# Reading a Greasy Helical Patch with a Nanobody

A helical surface with a greasy strip is an awkward thing to grip. Leucine and tryptophan side chains want dry, close-fitting partners, while the glutamines and serines around them want their hydrogen bonds kept. A binder has to satisfy both, often with neighboring residues on the same loop.

The target is peptide-N4-(N-acetyl-beta-glucosaminyl)asparagine amidase A from Botryosphaeriales, possibly one domain of it. The binder is a nanobody. Nothing here was measured: the structures are computed, and each swap's effect is inferred from how a structure prediction model rates the interface. Residue numbers simply count along each chain, not by an antibody scheme.

Target sequence: MGNGEIVNGHGPLTLQKALDIARDNESGVDPSVYAFLQRELQSVWSKLLAQPDDYVFTRDEFGLFNYFRQQYDGNEVATKAVQRFWNHYRNADPASRG

Starting nanobody: QVQLQESGGGLVQPGGSLRLSCAASGSTSSIFLTGWYRQDPGKGRELVALITSDGITSYAGSVKGRFTISRDNAKNTVYLEMSSLKPEDTAVYYCNANAFGDRGELKSFWGQGTQVTVSS

Co-folded model of the target and the binder:
Amino acid sequence: MGNGEIVNGHGPLTLQKALDIARDNESGVDPSVYAFLQRELQSVWSKLLAQPDDYVFTRDEFGLFNYFRQQYDGNEVATKAVQRFWNHYRNADPASRG
Amino acid sequence: QVQLQESGGGLVQPGGSLRLSCAASGSTSSIFLTGWYRQDPGKGRELVALITSDGITSYAGSVKGRFTISRDNAKNTVYLEMSSLKPEDTAVYYCNANAFGDRGELKSFWGQGTQVTVSS
């Protein structure tokens, strides 16, 4: 992942920071933040497709993937990946549940 | 905006081969995921194959080993090479692309479909 990448006007970006910026400024977000998110989403899809039945998102990856989820309707790889994340998250660390 | 045009469908005998093409036009540099889906009348669409912009592929179990998805970036075209075709592969095949819009939003685009019929 591109953790710590410096993006114009925002200092080092992480996925969570970039998502927070995007959620807070939906209509006016700096194009460089969206470019960062787009690049990270491409990376997440590549990882998922390399292991489509087994890949478990990190929490940050899930946040990114789910932010765009409505655009994957009908995509069984996406549906199974979301379900697999929730099953893993619930079973691995109950204290991490929101 | 992205426009998708499928071609290459037709009638073929069992065991035969076809190559489907999905030509993309418009804002194609923002496409990050392209896929082939298929649908019989009265049924839902079934995912067949996916390819990312950097060339990672995935296949439905029913077509793995028989179908190959690939891309030609110079032509903005994604292909589905189908071999060892079976009657159950008969369907309308649709190309789908996920792309980023001008404002950073994610969009999904579909072609009109191309018919594949596998029959003796």

In the starting model, CDR1 and CDR2 lie along the target's Leu41, Trp45 and Leu49, while CDR3 reaches Phe68 and Gln71. Each variant is compared with the parent sequence, meaning the best design so far.

## The polar edges of the patch

Would Phe32Tyr/Asp54Ser/Arg103Lys be a step backward for this binder? Yes, binding is predicted to worsen. Tyr32 in CDR1 keeps Phe32's packing on the target's Leu41, Gln42 and Trp45, and adds a hydrogen bond to Tyr72. In CDR2, though, Asp54 had a hydrogen bond to Ser46, and the shorter Ser54 hardly reaches it. Position 103 in CDR3 only grazes Tyr34 either way. The lost Asp54 bond may be part of the cost, but the three swaps came together. The parent stays.

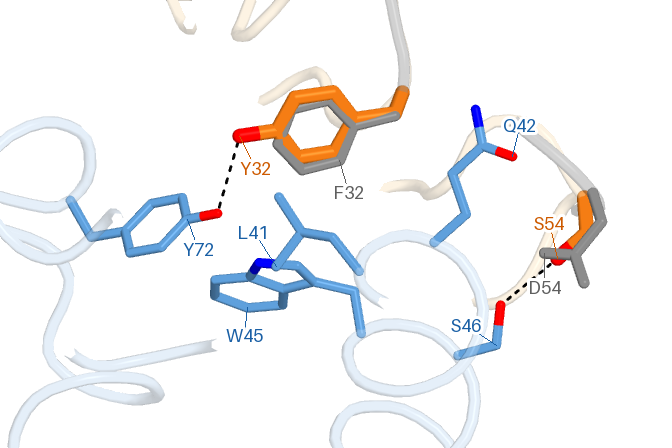
Phe32Tyr and Asp54Ser near target residues Leu41, Trp45, Ser46 and Tyr72, with the old side chains gray, the new ones orange and the target's residues blue. In every panel, a dashed line is a polar contact in that particular model; the discussion ignores those that don't recur across predictions.

Before Ser53Thr/Asn98Gln/Ser108Arg goes on the order sheet, does it hurt binding to the target? Yes, the model expects binding to suffer. On paper CDR3 gains: Gln98 keeps Asn98's hydrogen bond to the backbone of Gln71 and also packs on Tyr72, while Arg108 bonds to the backbones of Gln71 and Asp73. In CDR2, Thr53 loses a light touch on Gln42, and the binder's Thr52 no longer packs on Trp45. These contacts don't explain the result. The parent is unchanged.

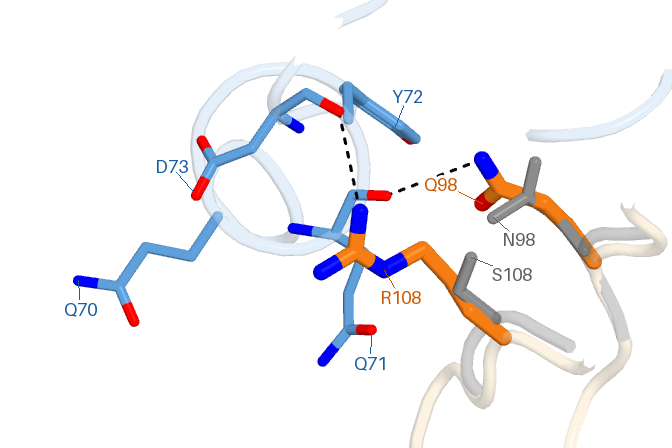
Asn98Gln and Ser108Arg beside target residues Gln71, Tyr72 and Asp73.

## Around Trp45

Is the Leu33Ala/Thr57Ser variant a gain or a loss for binding, in your view? Seemingly a loss, and a large one by prediction: the model can no longer place the binder with confidence. Leu33 in CDR1 packs on the target's Trp45, whereas Thr57 in CDR2 only brushes Leu49. Alanine is probably too small to cover the tryptophan as leucine does. Neither swap is kept.

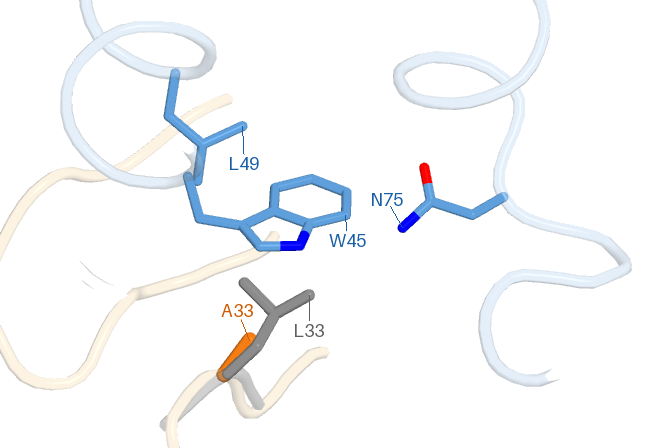
Leu33Ala, laid onto the parent's pose, near target residues Trp45 and Leu49.

Any binding penalty from Leu33Ile/Ser58Asp/Gly104Asn? Yes, a heavy one is predicted, again with no trustworthy placement. Isoleucine is as greasy as the leucine it replaces on Trp45. Ser58, in CDR2, packs on Leu49, where aspartate would set a charge against a greasy side chain, a likely source of trouble. Gly104 in CDR3 sits lightly by Tyr34, Gln38 and Phe68, and asparagine adds bulk there. The variant can't say which swap does the damage, and the parent stands.

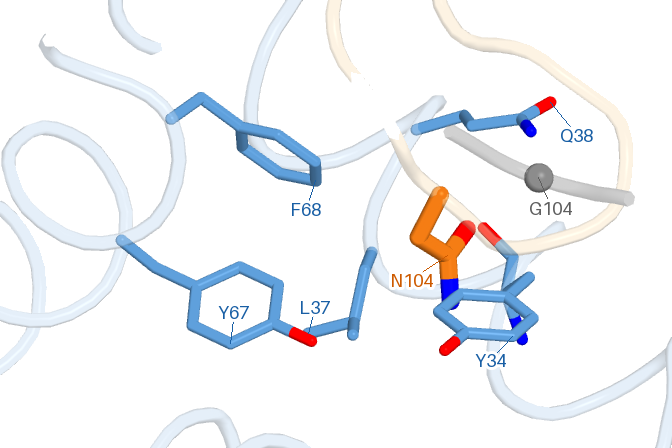
Gly104Asn, laid onto the parent's pose, near target residues Tyr34, Gln38 and Phe68.

In terms of binding, is Phe32Asp/Ser53Gly/Ile56Thr an improvement or a regression? A regression, and a steep one in the model, which finds no reliable pose. Phe32 packs on Leu41, Gln42 and Trp45, and Ile56 in CDR2 packs on Ser46, Leu49 and Ala50. Ser53 matters less, barely meeting Gln42. A charged aspartate is a poor match for leucine and tryptophan, which may account for much of the loss. All three swaps are dropped.

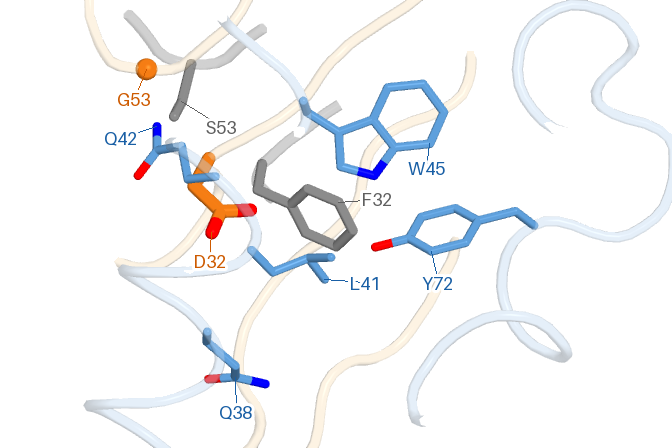
Phe32Asp and Ser53Gly near target residues Leu41, Gln42 and Trp45.

## CDR3 against Phe68 and Gln71

Is Ser58Leu/Leu106Phe/Ser108Asn a step backward? Yes, binding is predicted to weaken. Leu58 gains greasy contact, packing on Pro52 and Val77 as well as Leu49, but the binder's Leu50 lets go of Val77. In CDR3, Phe106 still packs on Phe68, Gln71 and Tyr72, yet the backbone hydrogen bond from position 106 to Gln71 is gone. Asn108 only skims Gln71, as Ser108 did. The contacts don't single out a cause, and the parent carries on.

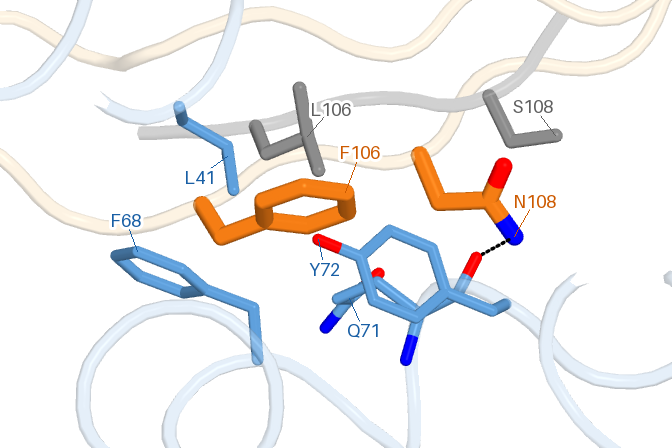
Leu106Phe and Ser108Asn near target residues Phe68, Gln71 and Tyr72.

Does Asn98Glu/Phe100Lys/Leu106Ser hurt binding to the target? Yes, badly, according to the prediction, and the pose is lost. Before the change, Asn98 bonds to the backbone of Gln71, Phe100 packs on Gln38, Leu41 and Phe68, and Leu106 packs on Phe68, Gln71 and Tyr72. Lysine at 100 would bring a charge to a greasy, aromatic spot, a plausible reason for the failure, though the other two swaps share the blame. The parent remains.

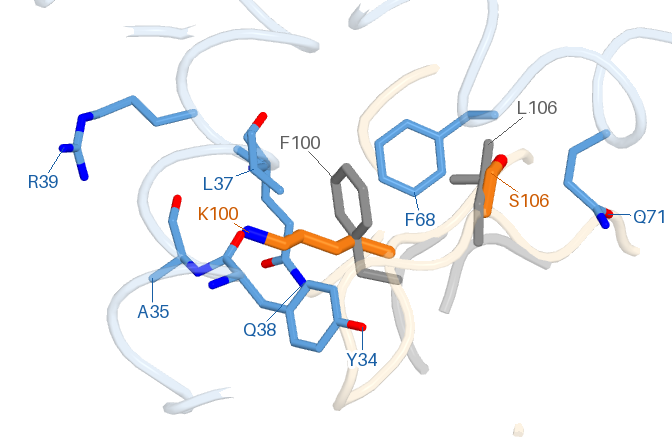
Phe100Lys and Leu106Ser, laid onto the parent's pose, near target residues Gln38, Phe68 and Gln71.

## Leucines, Asp54 and Phe100

Would you call the Leu33Met/Asp54Tyr variant a gain or a loss? Seemingly a loss, with a large predicted drop and no dependable pose. Methionine is still greasy, but it replaces the leucine that packs on Trp45. Tyrosine at 54 removes the negative charge that bonds to Ser46 and puts a bulky ring in its place. Either could be at fault, and neither is carried forward.

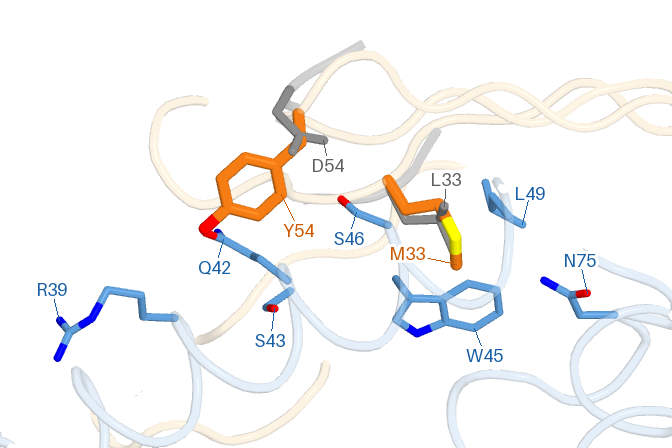
Leu33Met and Asp54Tyr, laid onto the parent's pose, near target residues Trp45, Ser46 and Leu49.

Any penalty from Leu50Val/Phe100Tyr/Lys107Ser? Yes, a severe one in the model, which can't settle the complex. Leu50 in CDR2 packs on Leu49 and Val77, and valine is smaller. Phe100 faces Gln38, Leu41 and Phe68, where tyrosine adds a polar hydroxyl. Lys107 scarcely meets Gln71, so it looks the least likely culprit. The parent holds.

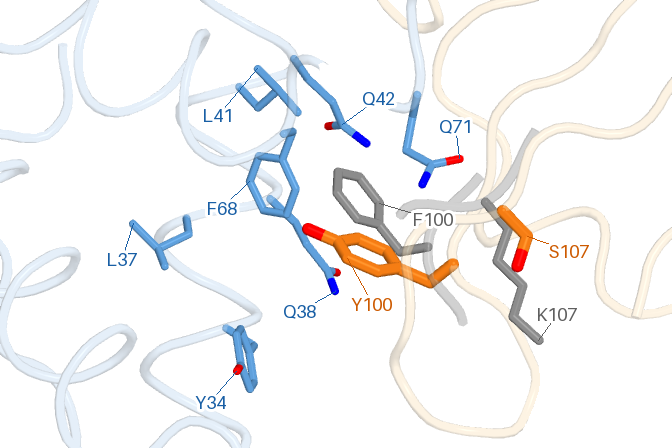
Phe100Tyr and Lys107Ser, laid onto the parent's pose, near target residues Gln38, Leu41, Phe68 and Gln71.

## From Tyr72 across to Tyr34

Is Phe32Tyr/Ile56Val/Leu106Ser an improvement or a regression over the running best? An improvement, and a large one by prediction. Tyr32 keeps the packing on Leu41, Gln42 and Trp45, and now both packs on and hydrogen-bonds to Tyr72. Val56 holds all of Ile56's contacts. Ser106 keeps Phe68 and Gln71 but gives up Tyr72, which the binder's Asn98 now packs against. Tyrosine suits a site that is greasy with a polar edge, though it also appeared in a losing variant, so the credit stays shared. All three swaps join the parent sequence.

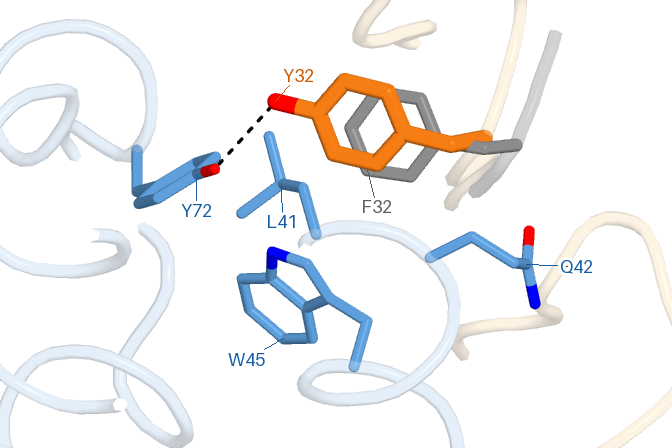
Phe32Tyr near target residues Leu41, Gln42, Trp45 and Tyr72.

Would Asp102Leu/Glu105Gly be a step backward? No, a step forward, with a plain predicted gain. Leu102 still only grazes the target's Tyr34. Glu105 had little more than a touch on Phe68, while Gly105 makes a backbone hydrogen bond to Tyr34. Tyr32 loses its packing on Gln42. Removing two negative charges beside aromatic residues may help, but the swaps aren't separated. Both are carried forward.

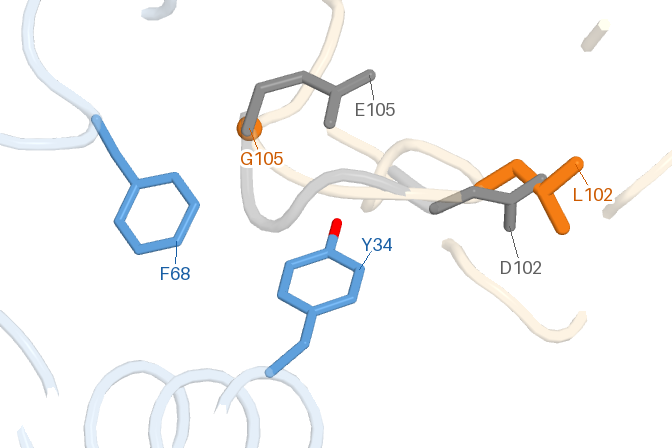
Asp102Leu and Glu105Gly near target residues Tyr34 and Phe68.

Does Leu33Ala/Phe100Met/Arg103Gly hurt binding? Yes, the predicted loss is large and the pose dissolves. In the new parent, Phe100 packs on Gln38, Leu41, Gln42 and Phe68, and Arg103 forms a backbone-to-backbone hydrogen bond with Val29. Alanine again leaves less to cover Trp45, and methionine gives up the aromatic ring at 100. Which matters most is unresolved, and the parent stays.

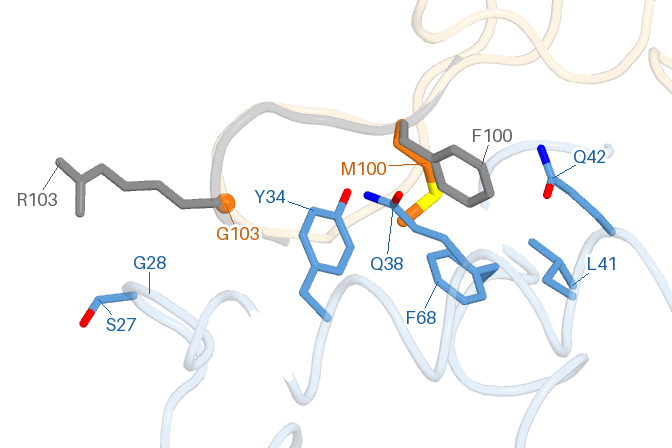
Phe100Met and Arg103Gly, laid onto the parent's pose, near target residues Gly28, Leu41 and Phe68.

## CDR1 beside Tyr72

Is the Tyr32Ile/Arg103Met variant a gain or a loss? Seemingly neither; the model calls it a wash. That is surprising, because Ile32 packs only on Leu41, losing Trp45 and both contacts with Tyr72. Met103 trades the Val29 bond for faint touches on Ala22, Asn25 and Tyr67, and the binder's Ser106 and Ser108 lose their bonds to Gln71. One new backbone bond, from the binder's Ser29 to Gln38, hardly seems to balance that, so the contacts leave the result unexplained. The parent is kept.

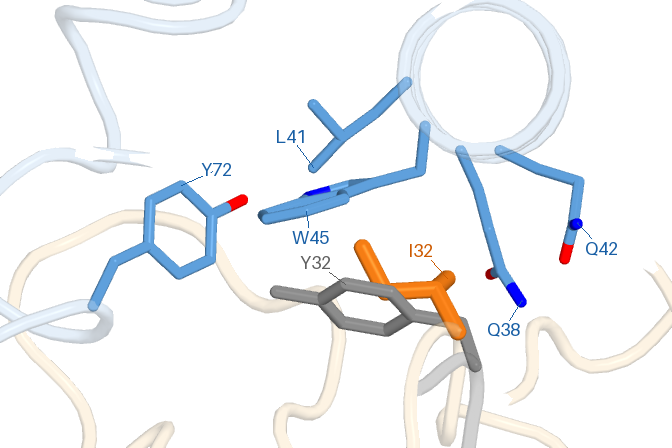
Tyr32Ile near target residues Leu41, Trp45 and Tyr72.

## CDR2 over Leu49

Any binding penalty from Ser58Glu/Leu102Phe? Yes, a large one is predicted, with no firm pose. Ser58 packs on Leu49, and glutamate would bring a negative charge to that greasy neighbor, the likelier problem. Leu102 merely skirts Tyr34, though phenylalanine is bulkier. The parent is unchanged.

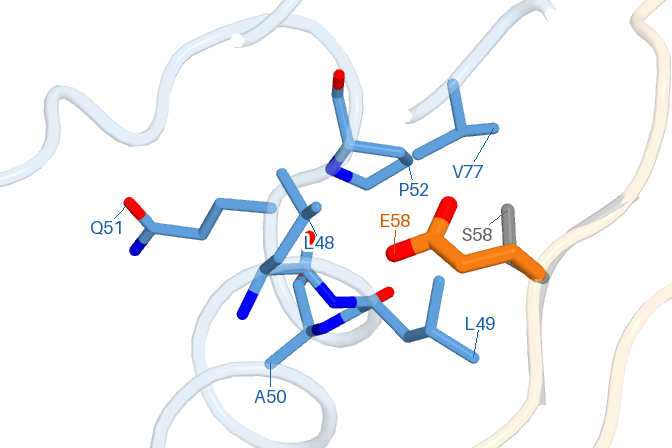
Ser58Glu, laid onto the parent's pose, near target residues Leu49, Pro52 and Val77.

Is Ser58Asp/Arg103Trp/Gly104Ala an improvement or a regression? A regression, again steep in the model and without a confident placement. Aspartate raises the same charge problem beside Leu49. Trp103 replaces the arginine whose backbone bonds to Val29, and Ala104 adds a little bulk near Val29 and Tyr34. The blame can't be divided, and none of the three is kept.

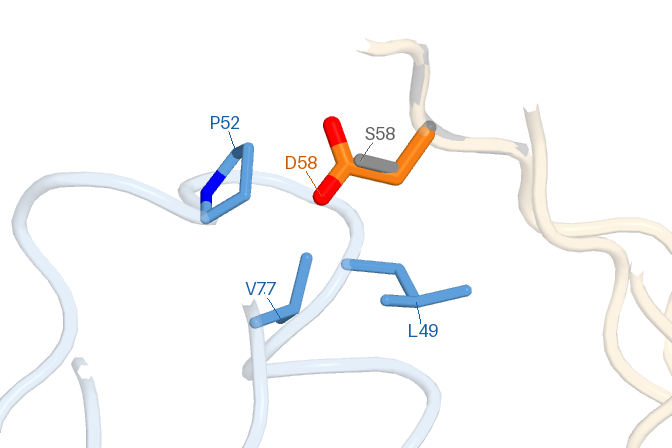
Ser58Asp, laid onto the parent's pose, near target residues Leu49, Pro52 and Val77.

Would Val56His/Ser58Leu set this binder back? Yes, binding is predicted to worsen. His56 keeps Ser46 but loses Leu49 and Ala50, which probably suit a greasy side chain better than a polar one. Leu58 again adds Pro52 and Val77, and the binder's Tyr37 picks up Gly74 and Asn75. Meanwhile Tyr32 stops packing on Tyr72, and Asn98 loses its bond to Gln71. The parent stands.

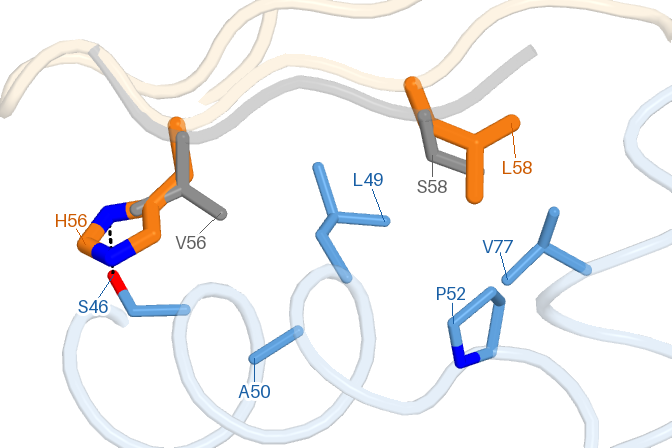
Val56His and Ser58Leu near target residues Ser46, Leu49, Pro52 and Val77.

## The design that comes through

The best design is the parent sequence carrying Phe32Tyr, Ile56Val, Asp102Leu, Glu105Gly and Leu106Ser. It is predicted to bind far better than the start, through a confidently modelled interface.

Final nanobody: QVQLQESGGGLVQPGGSLRLSCAASGSTSSIYLTGWYRQDPGKGRELVALITSDGVTSYAGSVKGRFTISRDNAKNTVYLEMSSLKPEDTAVYYCNANAFGLRGGSKSFWGQGTQVTVSS

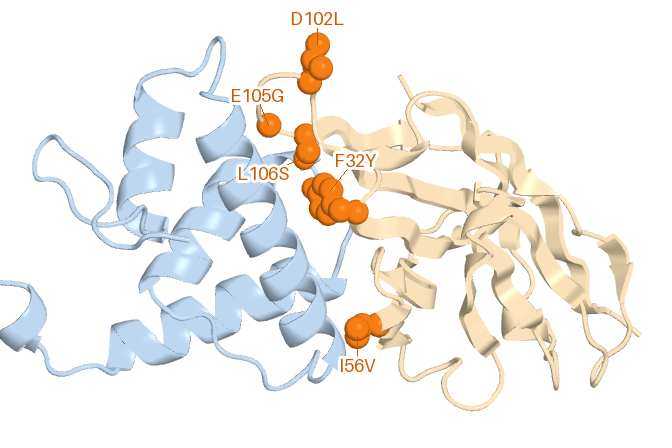
The whole final complex, with the target pale blue, the binder pale orange and the side chains that differ from the start shown as orange spheres.

## What this target wants from a binder

The predictions favor a greasy core with a few well-placed polar contacts. Leu33 on Trp45 and Phe100 between Leu41 and Phe68 look least tolerant: alanine, isoleucine and methionine at 33, and lysine, tyrosine and methionine at 100, appeared only in variants that fell far behind, though always with other swaps. Leu50 on Leu49 and Val77 also looks worth keeping, on thinner evidence.

Position 56 favors a compact greasy side chain, valine or isoleucine, over threonine or histidine. Position 58 favors small, neutral serine: acidic residues there always came with a large loss, and leucine's extra contacts never brought a gain. Position 32 is more forgiving. Tyrosine is in the best design and isoleucine roughly matched it alongside another swap, but aspartate is one to avoid.

For polar contacts, the predictions favor Asp54 for Ser46 and Asn98 for the backbone of Gln71. Near Tyr34, they favor Gly104 and Gly105 with no acidic residue at 102. Serine at 106 works in the best design but also appeared in a failed variant, so its value seems to depend on its neighbors. Above all, avoid placing charge against the leucines and aromatics, and don't count on added contacts alone to mean better binding.